Researcher: The target is a GYD domain-containing protein from Streptomyces: MYMINVRLARGLRPLDDGELRRSVRDVAGDQDGLQHVYAEVGADGADLVLFVTASTQAAAHAAARRVVTRFLKVESLRGWVIRESAGE

The starting binder is a nanobody: QVQLQESGGGLVQPGGSLRLSCAASGFLISIYETNWVRQAPEKGLEWVSAIEGITGIKYYKDSVKGRFTVSRDNAKNTLYLQMNSLKPEDAAQYYCAKFSIIHRDPIQYRGQGTQVTVSS

Here is the predicted structure of the unmutated complex.
Amino acid sequence: MYMINVRLARGLRPLDDGELRRSVRDVAGDQDGLQHVYAEVGADGADLVLFVTASTQAAAHAAARRVVTRFLKVESLRGWVIRESAGE
Amino acid sequence: QVQLQESGGGLVQPGGSLRLSCAASGFLISIYETNWVRQAPEKGLEWVSAIEGITGIKYYKDSVKGRFTVSRDNAKNTLYLQMNSLKPEDAAQYYCAKFSIIHRDPIQYRGQGTQVTVSS
């Protein structure tokens, strides 16, 4: 199991921690291997930790990005985007 | 100071049961999500179960669904894990944790753990 950190830049719609966690979990399918989502929402955006079962870290990272990308297509979340990290 | 202390581990046979406890201080489990994680020798850390703070919604790793039950006593600020139908693959050091995304280690707030051993 891998812990994958994903950072989001804040959009226009306000979100709380619990809403964010549940919404990301709801868009995941069985094939994604998502076991759990933890999130903290701050002033500038949010930080997510996705717990993914996968054969490799690369596969886990791809699954996490796939799930978060799918989540961000929900209309109520327009303006929220994945913040590309400079570091690991 | 955030502190967590696990207890209730032990030796059981396959199919047996254990109840783990986690005494928390420095934060309210009624507000913050708390988690059970485990680490076996020669394996990485695994997430097992969580309970959301305000909502009380419970989550489980797929392989423990129907066998494990997370619960809490908010008045005692104590988290529990009831483990039934234990399998050899459940043997691990069990930790309760408060996640934080301050650093690259989201589980930096955890106790010393309690050992669960499953052997015939």

Where do they meet?

Modeller: Mainly on the target's strands, around His36, Tyr38, Val49 and Phe51, with helical Arg21, Arg22 and Arg25 also involved. The binder uses all three CDR loops and framework Trp47, numbered sequentially along the chain. Every structure here, like every gain, loss or unchanged result, is a computational estimate rather than a measurement. Each variant is built on and compared with the reference, the best design so far.

Researcher: What does A50Q do in the binder's CDR2?

Modeller: It underperforms in silico. Binder Ala50 only grazes target His36, and with glutamine there is no reliable model of the complex. The longer side chain may not have enough room.

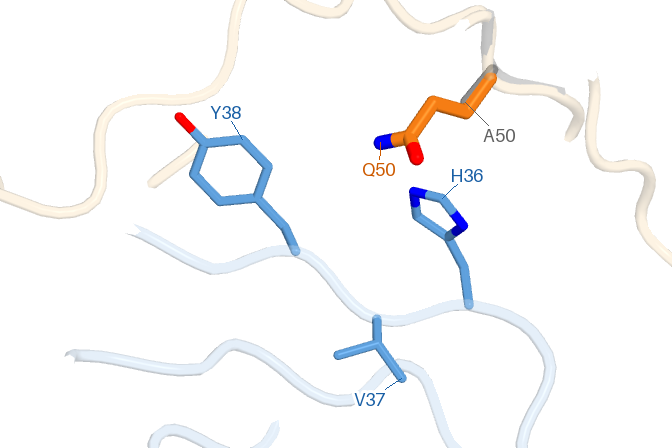
A50Q laid onto the reference pose near target His36, Val37 and Tyr38, with the old side chain gray, the new one orange and target residues blue. Each close-up shows one of several predicted models, with close polar atoms joined by dashes; the text counts only contacts that most of the models share.

Researcher: What about T55E in CDR2 with I101N in CDR3?

Modeller: Predicted affinity falls. Binder Thr55 just brushes target Arg22, whereas Ile101 rests against target Tyr38, Glu40, Asp47, Leu48 and Val49 and makes a backbone hydrogen bond to Glu40. The variant cannot be placed with confidence. Losing that hydrophobic packing is a plausible cause, but the two effects are not separated.

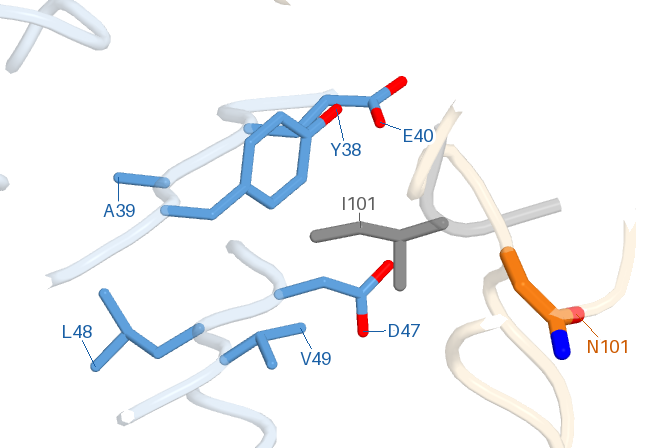
I101N with target Tyr38, Glu40, Asp47, Leu48 and Val49.

Researcher: And E33W in CDR1 with F99I in CDR3?

Modeller: The pair is predicted to impair binding. Binder Glu33 forms a salt bridge with target Arg21, hydrogen-bonds to His36 and touches Tyr38. Binder Phe99 lies against target Tyr38 and Phe51, with a backbone hydrogen bond to Tyr38. With both the acid and that ring replaced, no dependable pose emerges, and either substitution could be responsible.

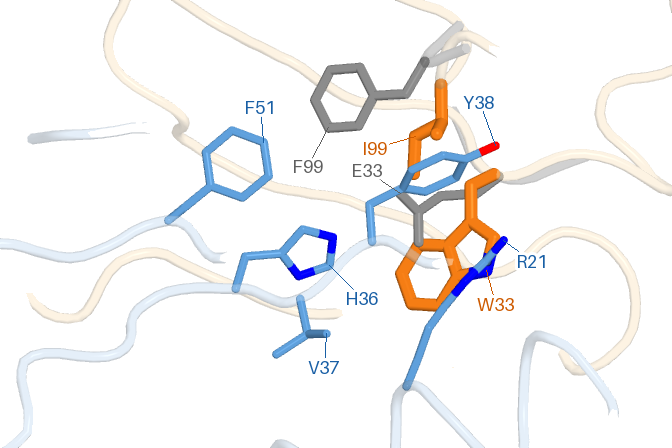
E33W and F99I laid onto the reference pose beside target Arg21, His36, Tyr38 and Phe51.

Researcher: How does E33W fare with I101N?

Modeller: This variant underperforms in silico too. It replaces both the charged group facing target Arg21 and His36 and the hydrophobic side chain facing Tyr38 and Val49. Its placement is uncertain, and neither substitution can be blamed alone.

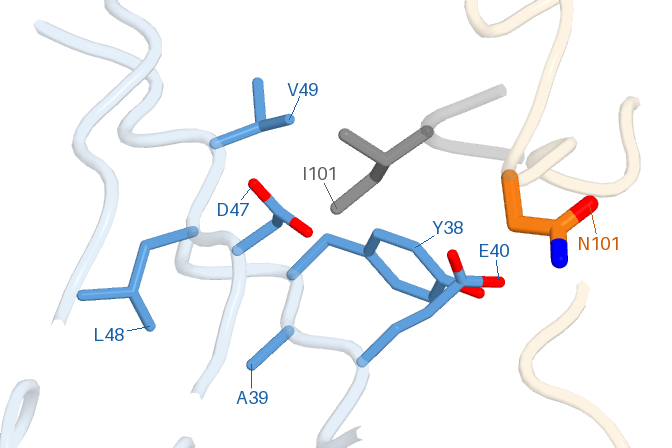
I101N laid onto the reference pose near target Tyr38, Glu40, Asp47 and Val49.

Researcher: What happens with A50L?

Modeller: Predicted affinity falls. Alanine's light contact with target His36 gives way to a complex with no clear arrangement. Since both polar glutamine and hydrophobic leucine do worse, size seems a likelier problem than polarity.

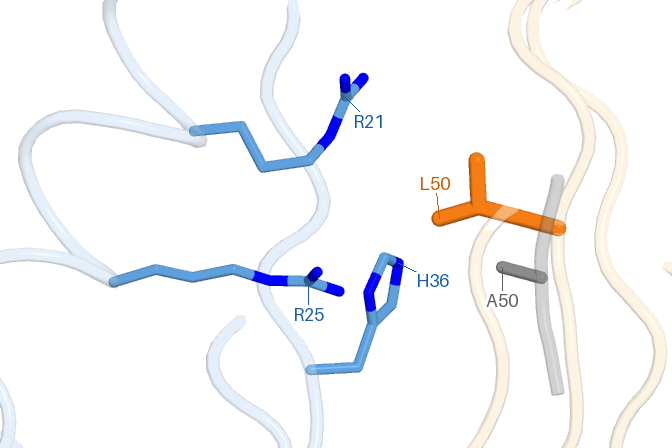
A50L with target Arg21, Arg25 and His36.

Researcher: And F99Y?

Modeller: It is predicted to impair binding. Tyrosine adds only a hydroxyl to the ring that meets target Tyr38 and Phe51, yet the pose becomes unreliable. That hydroxyl may crowd the aromatic patch, or be buried without a hydrogen-bond partner.

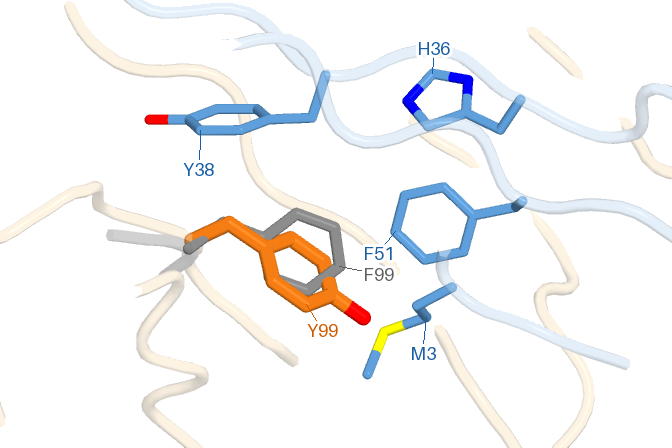
F99Y with target Met3, His36, Tyr38 and Phe51.

Researcher: What does I57R do in CDR2?

Modeller: Predicted affinity is about the same, so the reference stays. Binder Ile57 skims target Arg22, and arginine makes no lasting contact. The position appears to contribute little with either side chain.

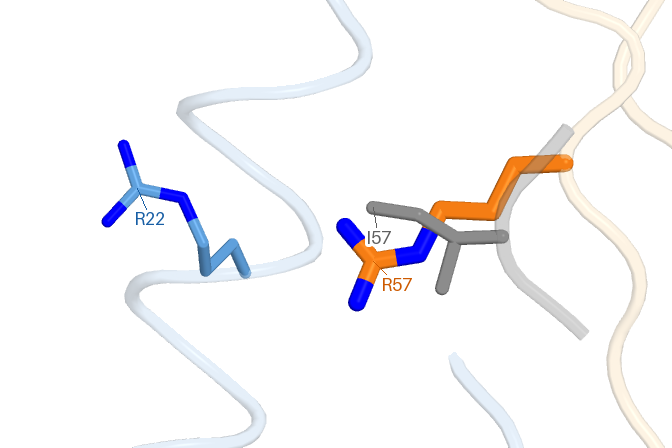
I57R beside target Arg22.

Researcher: How about I101Q?

Modeller: It underperforms in silico. Isoleucine lies across the target strands bearing Tyr38 and Val49, while glutamine yields no trustworthy pose. As a single substitution, this suggests that the patch prefers a nonpolar side chain. Burying an amide is costly unless new hydrogen bonds replace those it makes with water.

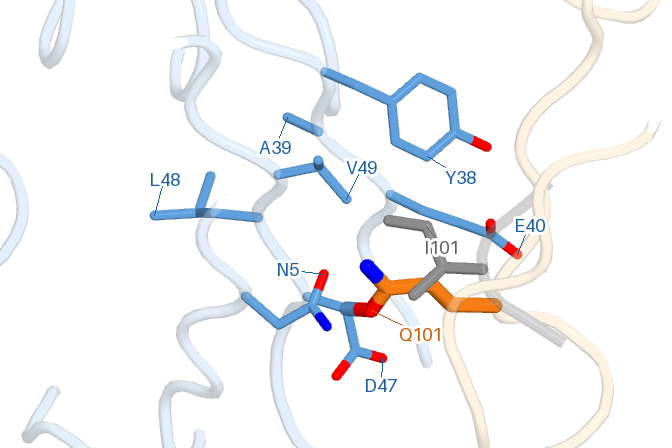
I101Q with target Asn5, Tyr38, Glu40, Asp47 and Val49.

Researcher: What about I54K in CDR2 with I101F?

Modeller: The variant outperforms the starting design in silico and becomes the reference. Binder position 54 has no stable target contact before or after. Phe101 keeps the backbone hydrogen bond to target Glu40 and packs against Tyr38, Glu40, Asp47 and Val49, though not Leu48 in this model. Binder Pro106 now touches target Asn5, and binder Arg104 meets target Arg7, bringing two positive charges together. The ring may settle CDR3 differently, but the gain belongs to the pair, and both carry forward.

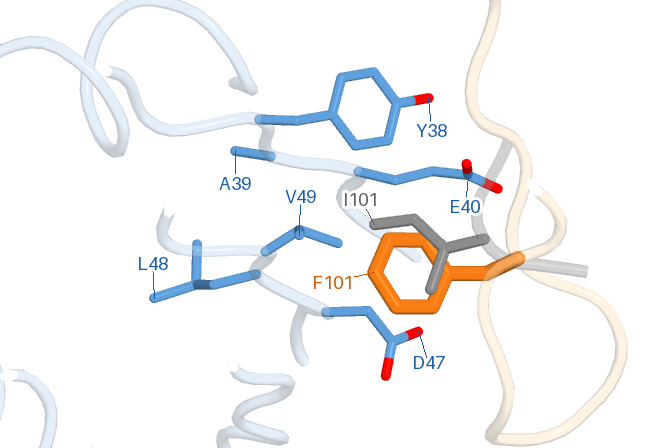
I101F with target Tyr38, Glu40, Asp47, Leu48 and Val49.

Researcher: And F101P with R104K, both in CDR3?

Modeller: They are roughly neutral in silico and are not kept. Proline still touches target Tyr38, Glu40 and Asp47, but loses Val49 and the backbone hydrogen bond, consistent with its lack of an amide hydrogen. Binder Lys104 has no settled partner, and Pro106 leaves target Asn5. Relief of the repulsion with target Arg7 might offset these losses.

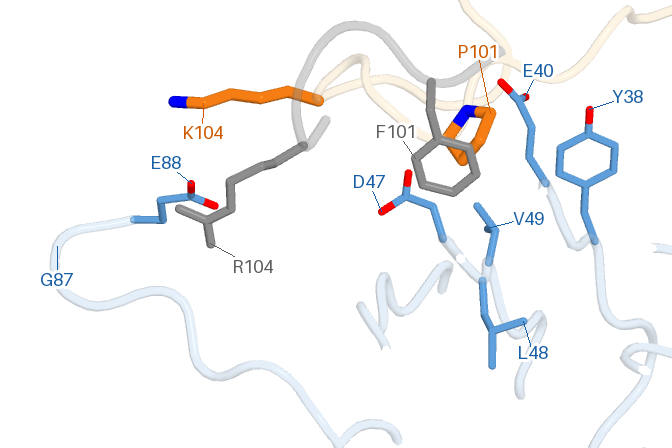
F101P and R104K with target Tyr38, Glu40, Asp47, Val49 and Glu88.

Researcher: What does R104H do?

Modeller: Predicted affinity rises, and this variant is the new reference. Where arginine puts a like charge beside target Arg7, histidine hydrogen-bonds to both Arg7 and Asp47 and packs against them. A mostly neutral ring that can donate and accept hydrogen bonds seems well suited to these oppositely charged target residues.

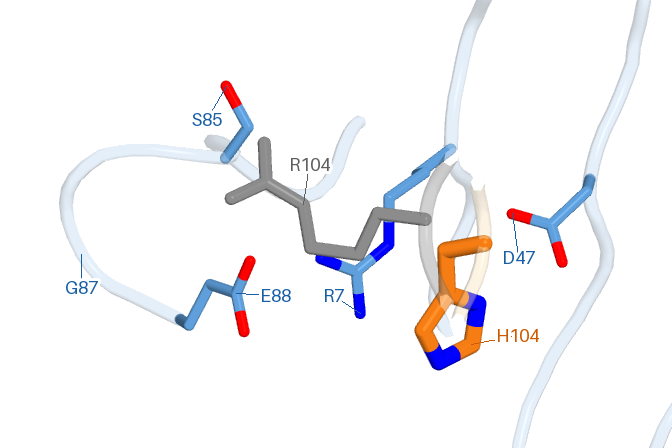
R104H with target Arg7, Asp47, Ser85, Gly87 and Glu88.

Researcher: How does P106F fare, further along CDR3?

Modeller: It is predicted to improve binding greatly, and it joins the reference. Proline touches target Asn5, whereas phenylalanine reaches Met3, Tyr38, Val49 and Phe51. Covering that hydrophobic surface probably explains the gain.

Contacts also change elsewhere. In the binder's framework, Lys61 meets target Met1 as Trp47 leaves it, and Asp62 hydrogen-bonds to target Gln35. Target Arg21 loses its salt bridge with binder Glu33 and its packing with Glu52, so those contacts appear dispensable here.

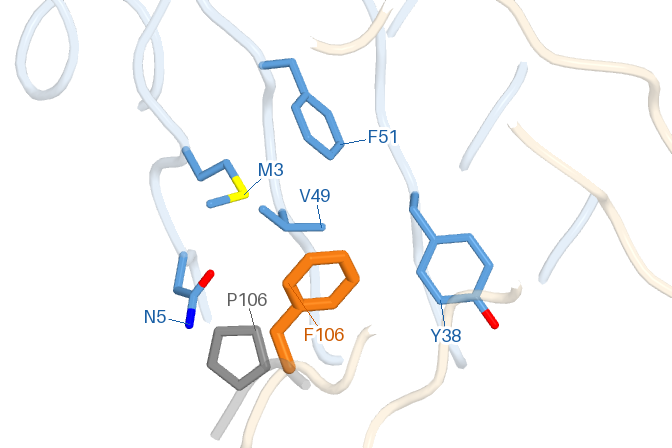
P106F with target Met3, Asn5, Tyr38, Val49 and Phe51.

Researcher: What about A50I with H104N?

Modeller: Predicted affinity falls sharply. The variant enlarges the alanine beside target His36 and replaces the histidine linking target Arg7 and Asp47, leaving no convincing pose. Crowding at binder position 50 would fit the glutamine and leucine results, but the cost of asparagine alone is unknown.

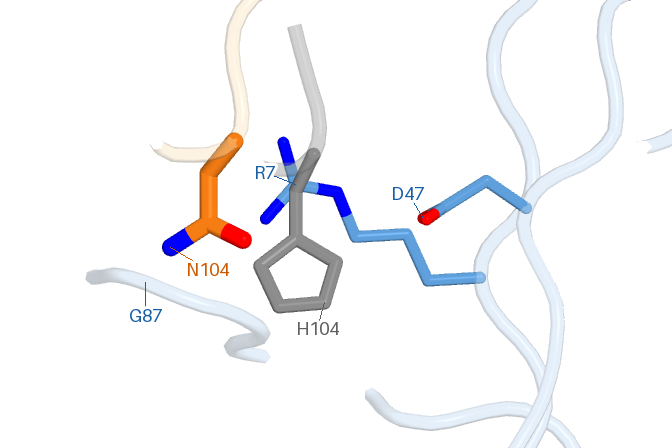
H104N with target Arg7, Asp47 and Gly87.

Researcher: And Y59F in CDR2 with F101R?

Modeller: The pair underperforms in silico by a wide margin. The binder shifts, and its residue 59 trades target Arg25 for Arg21 and His36. Arg101 keeps the backbone hydrogen bond to target Glu40 and forms salt bridges with Asp44 and Asp47, but gives up Tyr38, Leu48 and Val49 and approaches the positive Arg7 and Arg83. Among other changes, binder Glu52 switches its salt bridge from target Arg22 to Arg21, Lys61 leaves target Met1, and Asp62 loses a backbone hydrogen bond to target Gln35. New salt bridges apparently do not repay the lost packing and added repulsion, although neither substitution is isolated.

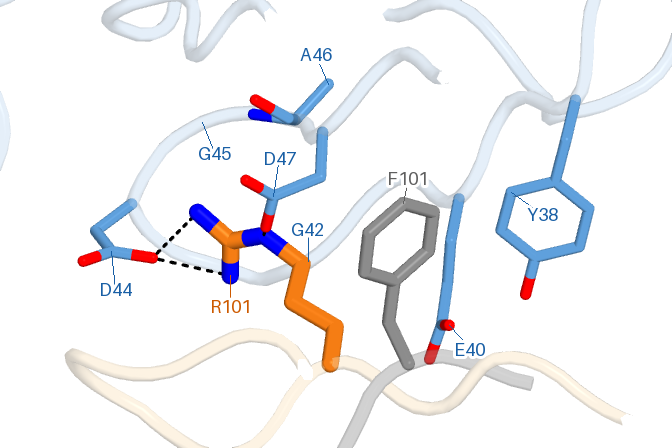
F101R with target Tyr38, Glu40, Asp44, Ala46 and Asp47.

Researcher: What does H103N do in CDR3?

Modeller: Predicted binding is essentially unchanged, and the reference keeps histidine. Neither side chain makes a persistent target contact, so even a neighbour of binder His104 can seemingly matter little.

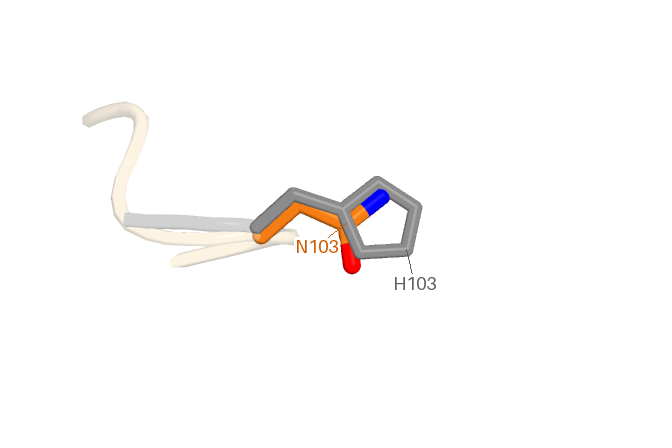
H103N, with no target residue close enough to be drawn.

Researcher: And S100R in the same loop?

Modeller: It performs about level with the reference in silico and is not retained. Serine and arginine both only graze target Tyr38 and Glu40. The added positive charge forms no salt bridge with Glu40, despite being nearby.

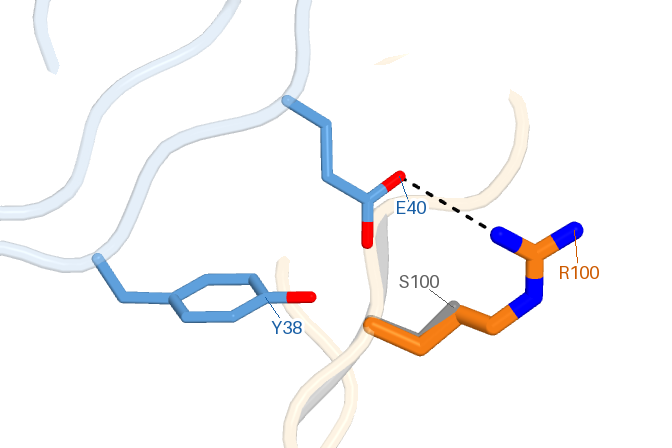
S100R beside target Tyr38 and Glu40.

Researcher: What happens with E33S?

Modeller: It is predicted to impair binding severely. In the reference, binder Glu33 hydrogen-bonds to target His36 and rests against Tyr38; with serine, the complex cannot be modelled reliably. Serine is probably too short to do the same. The salt bridge to target Arg21 is already absent from the reference, so glutamate's value seems to lie in those remaining contacts.

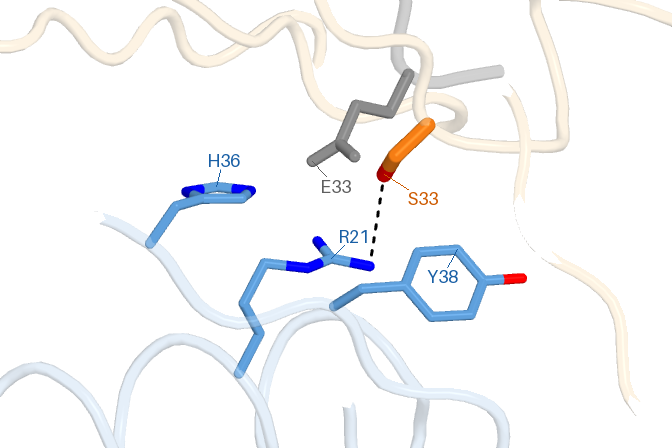
E33S with target Arg21, His36 and Tyr38.

Researcher: How about F106L?

Modeller: Predicted affinity holds roughly steady, and phenylalanine stays. Leucine keeps target Tyr38 and Val49 while losing Met3 and Phe51. This suggests that hydrophobic coverage of Tyr38 and Val49 matters more than having an aromatic ring.

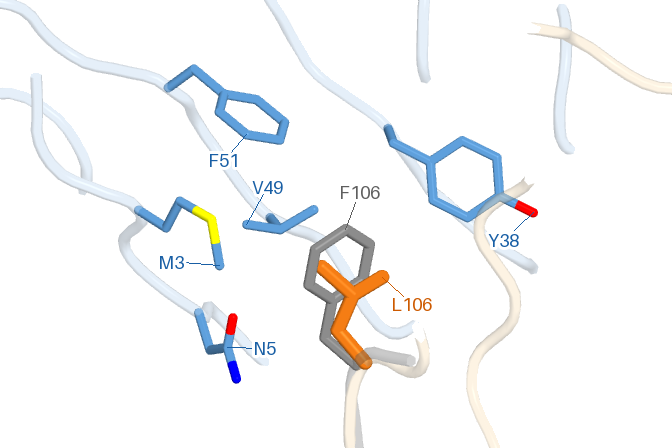
F106L with target Met3, Asn5, Tyr38, Val49 and Phe51.

Researcher: Which design ranks highest overall?

Modeller: The one carrying I54K, I101F, R104H and P106F. It far outperforms the starting design in silico, and its interface is predicted with confidence. Its sequence is: QVQLQESGGGLVQPGGSLRLSCAASGFLISIYETNWVRQAPEKGLEWVSAIEGKTGIKYYKDSVKGRFTVSRDNAKNTLYLQMNSLKPEDAAQYYCAKFSFIHHDFIQYRGQGTQVTVSS

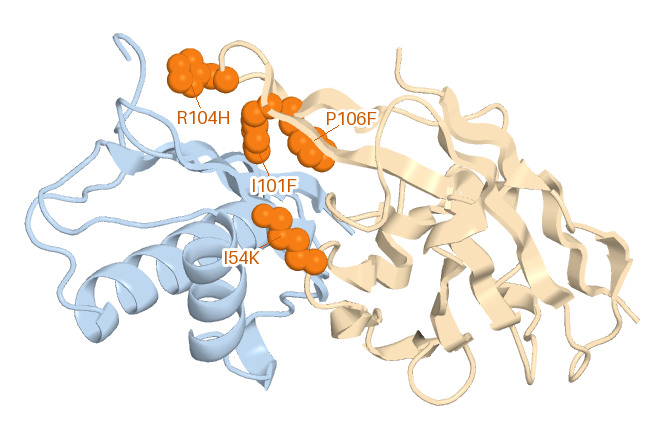
The whole final complex, with the target pale blue, the binder pale orange and the side chains that differ from the start as orange spheres.

Researcher: What does this target want from a binder?

Modeller: The predictions favor a hydrophobic CDR3 surface over target Tyr38, Val49 and Phe51. That means phenylalanine at binder position 99, a nonpolar residue such as phenylalanine at 101, and phenylalanine or leucine at 106. Backbone hydrogen bonds join positions 99 and 101 to target Tyr38 and Glu40.

Around that core, they favor well-placed polar groups: binder Glu33 at target His36, and binder His104 at target Arg7 and Asp47. The final model also pairs binder Glu52 with target Arg22 and binder Tyr59 with target Arg25, and draws on framework Glu46, Trp47, Lys61 and Asp62, though no variant isolates these residues. Binder positions 57, 100 and 103 tolerate the substitutions tried, without predicted benefit.

The predictions argue against enlarging the binder's Ala50, shortening Glu33 to serine, adding a hydroxyl to Phe99, putting a polar or charged side chain at 101, or facing target Arg7 with another arginine.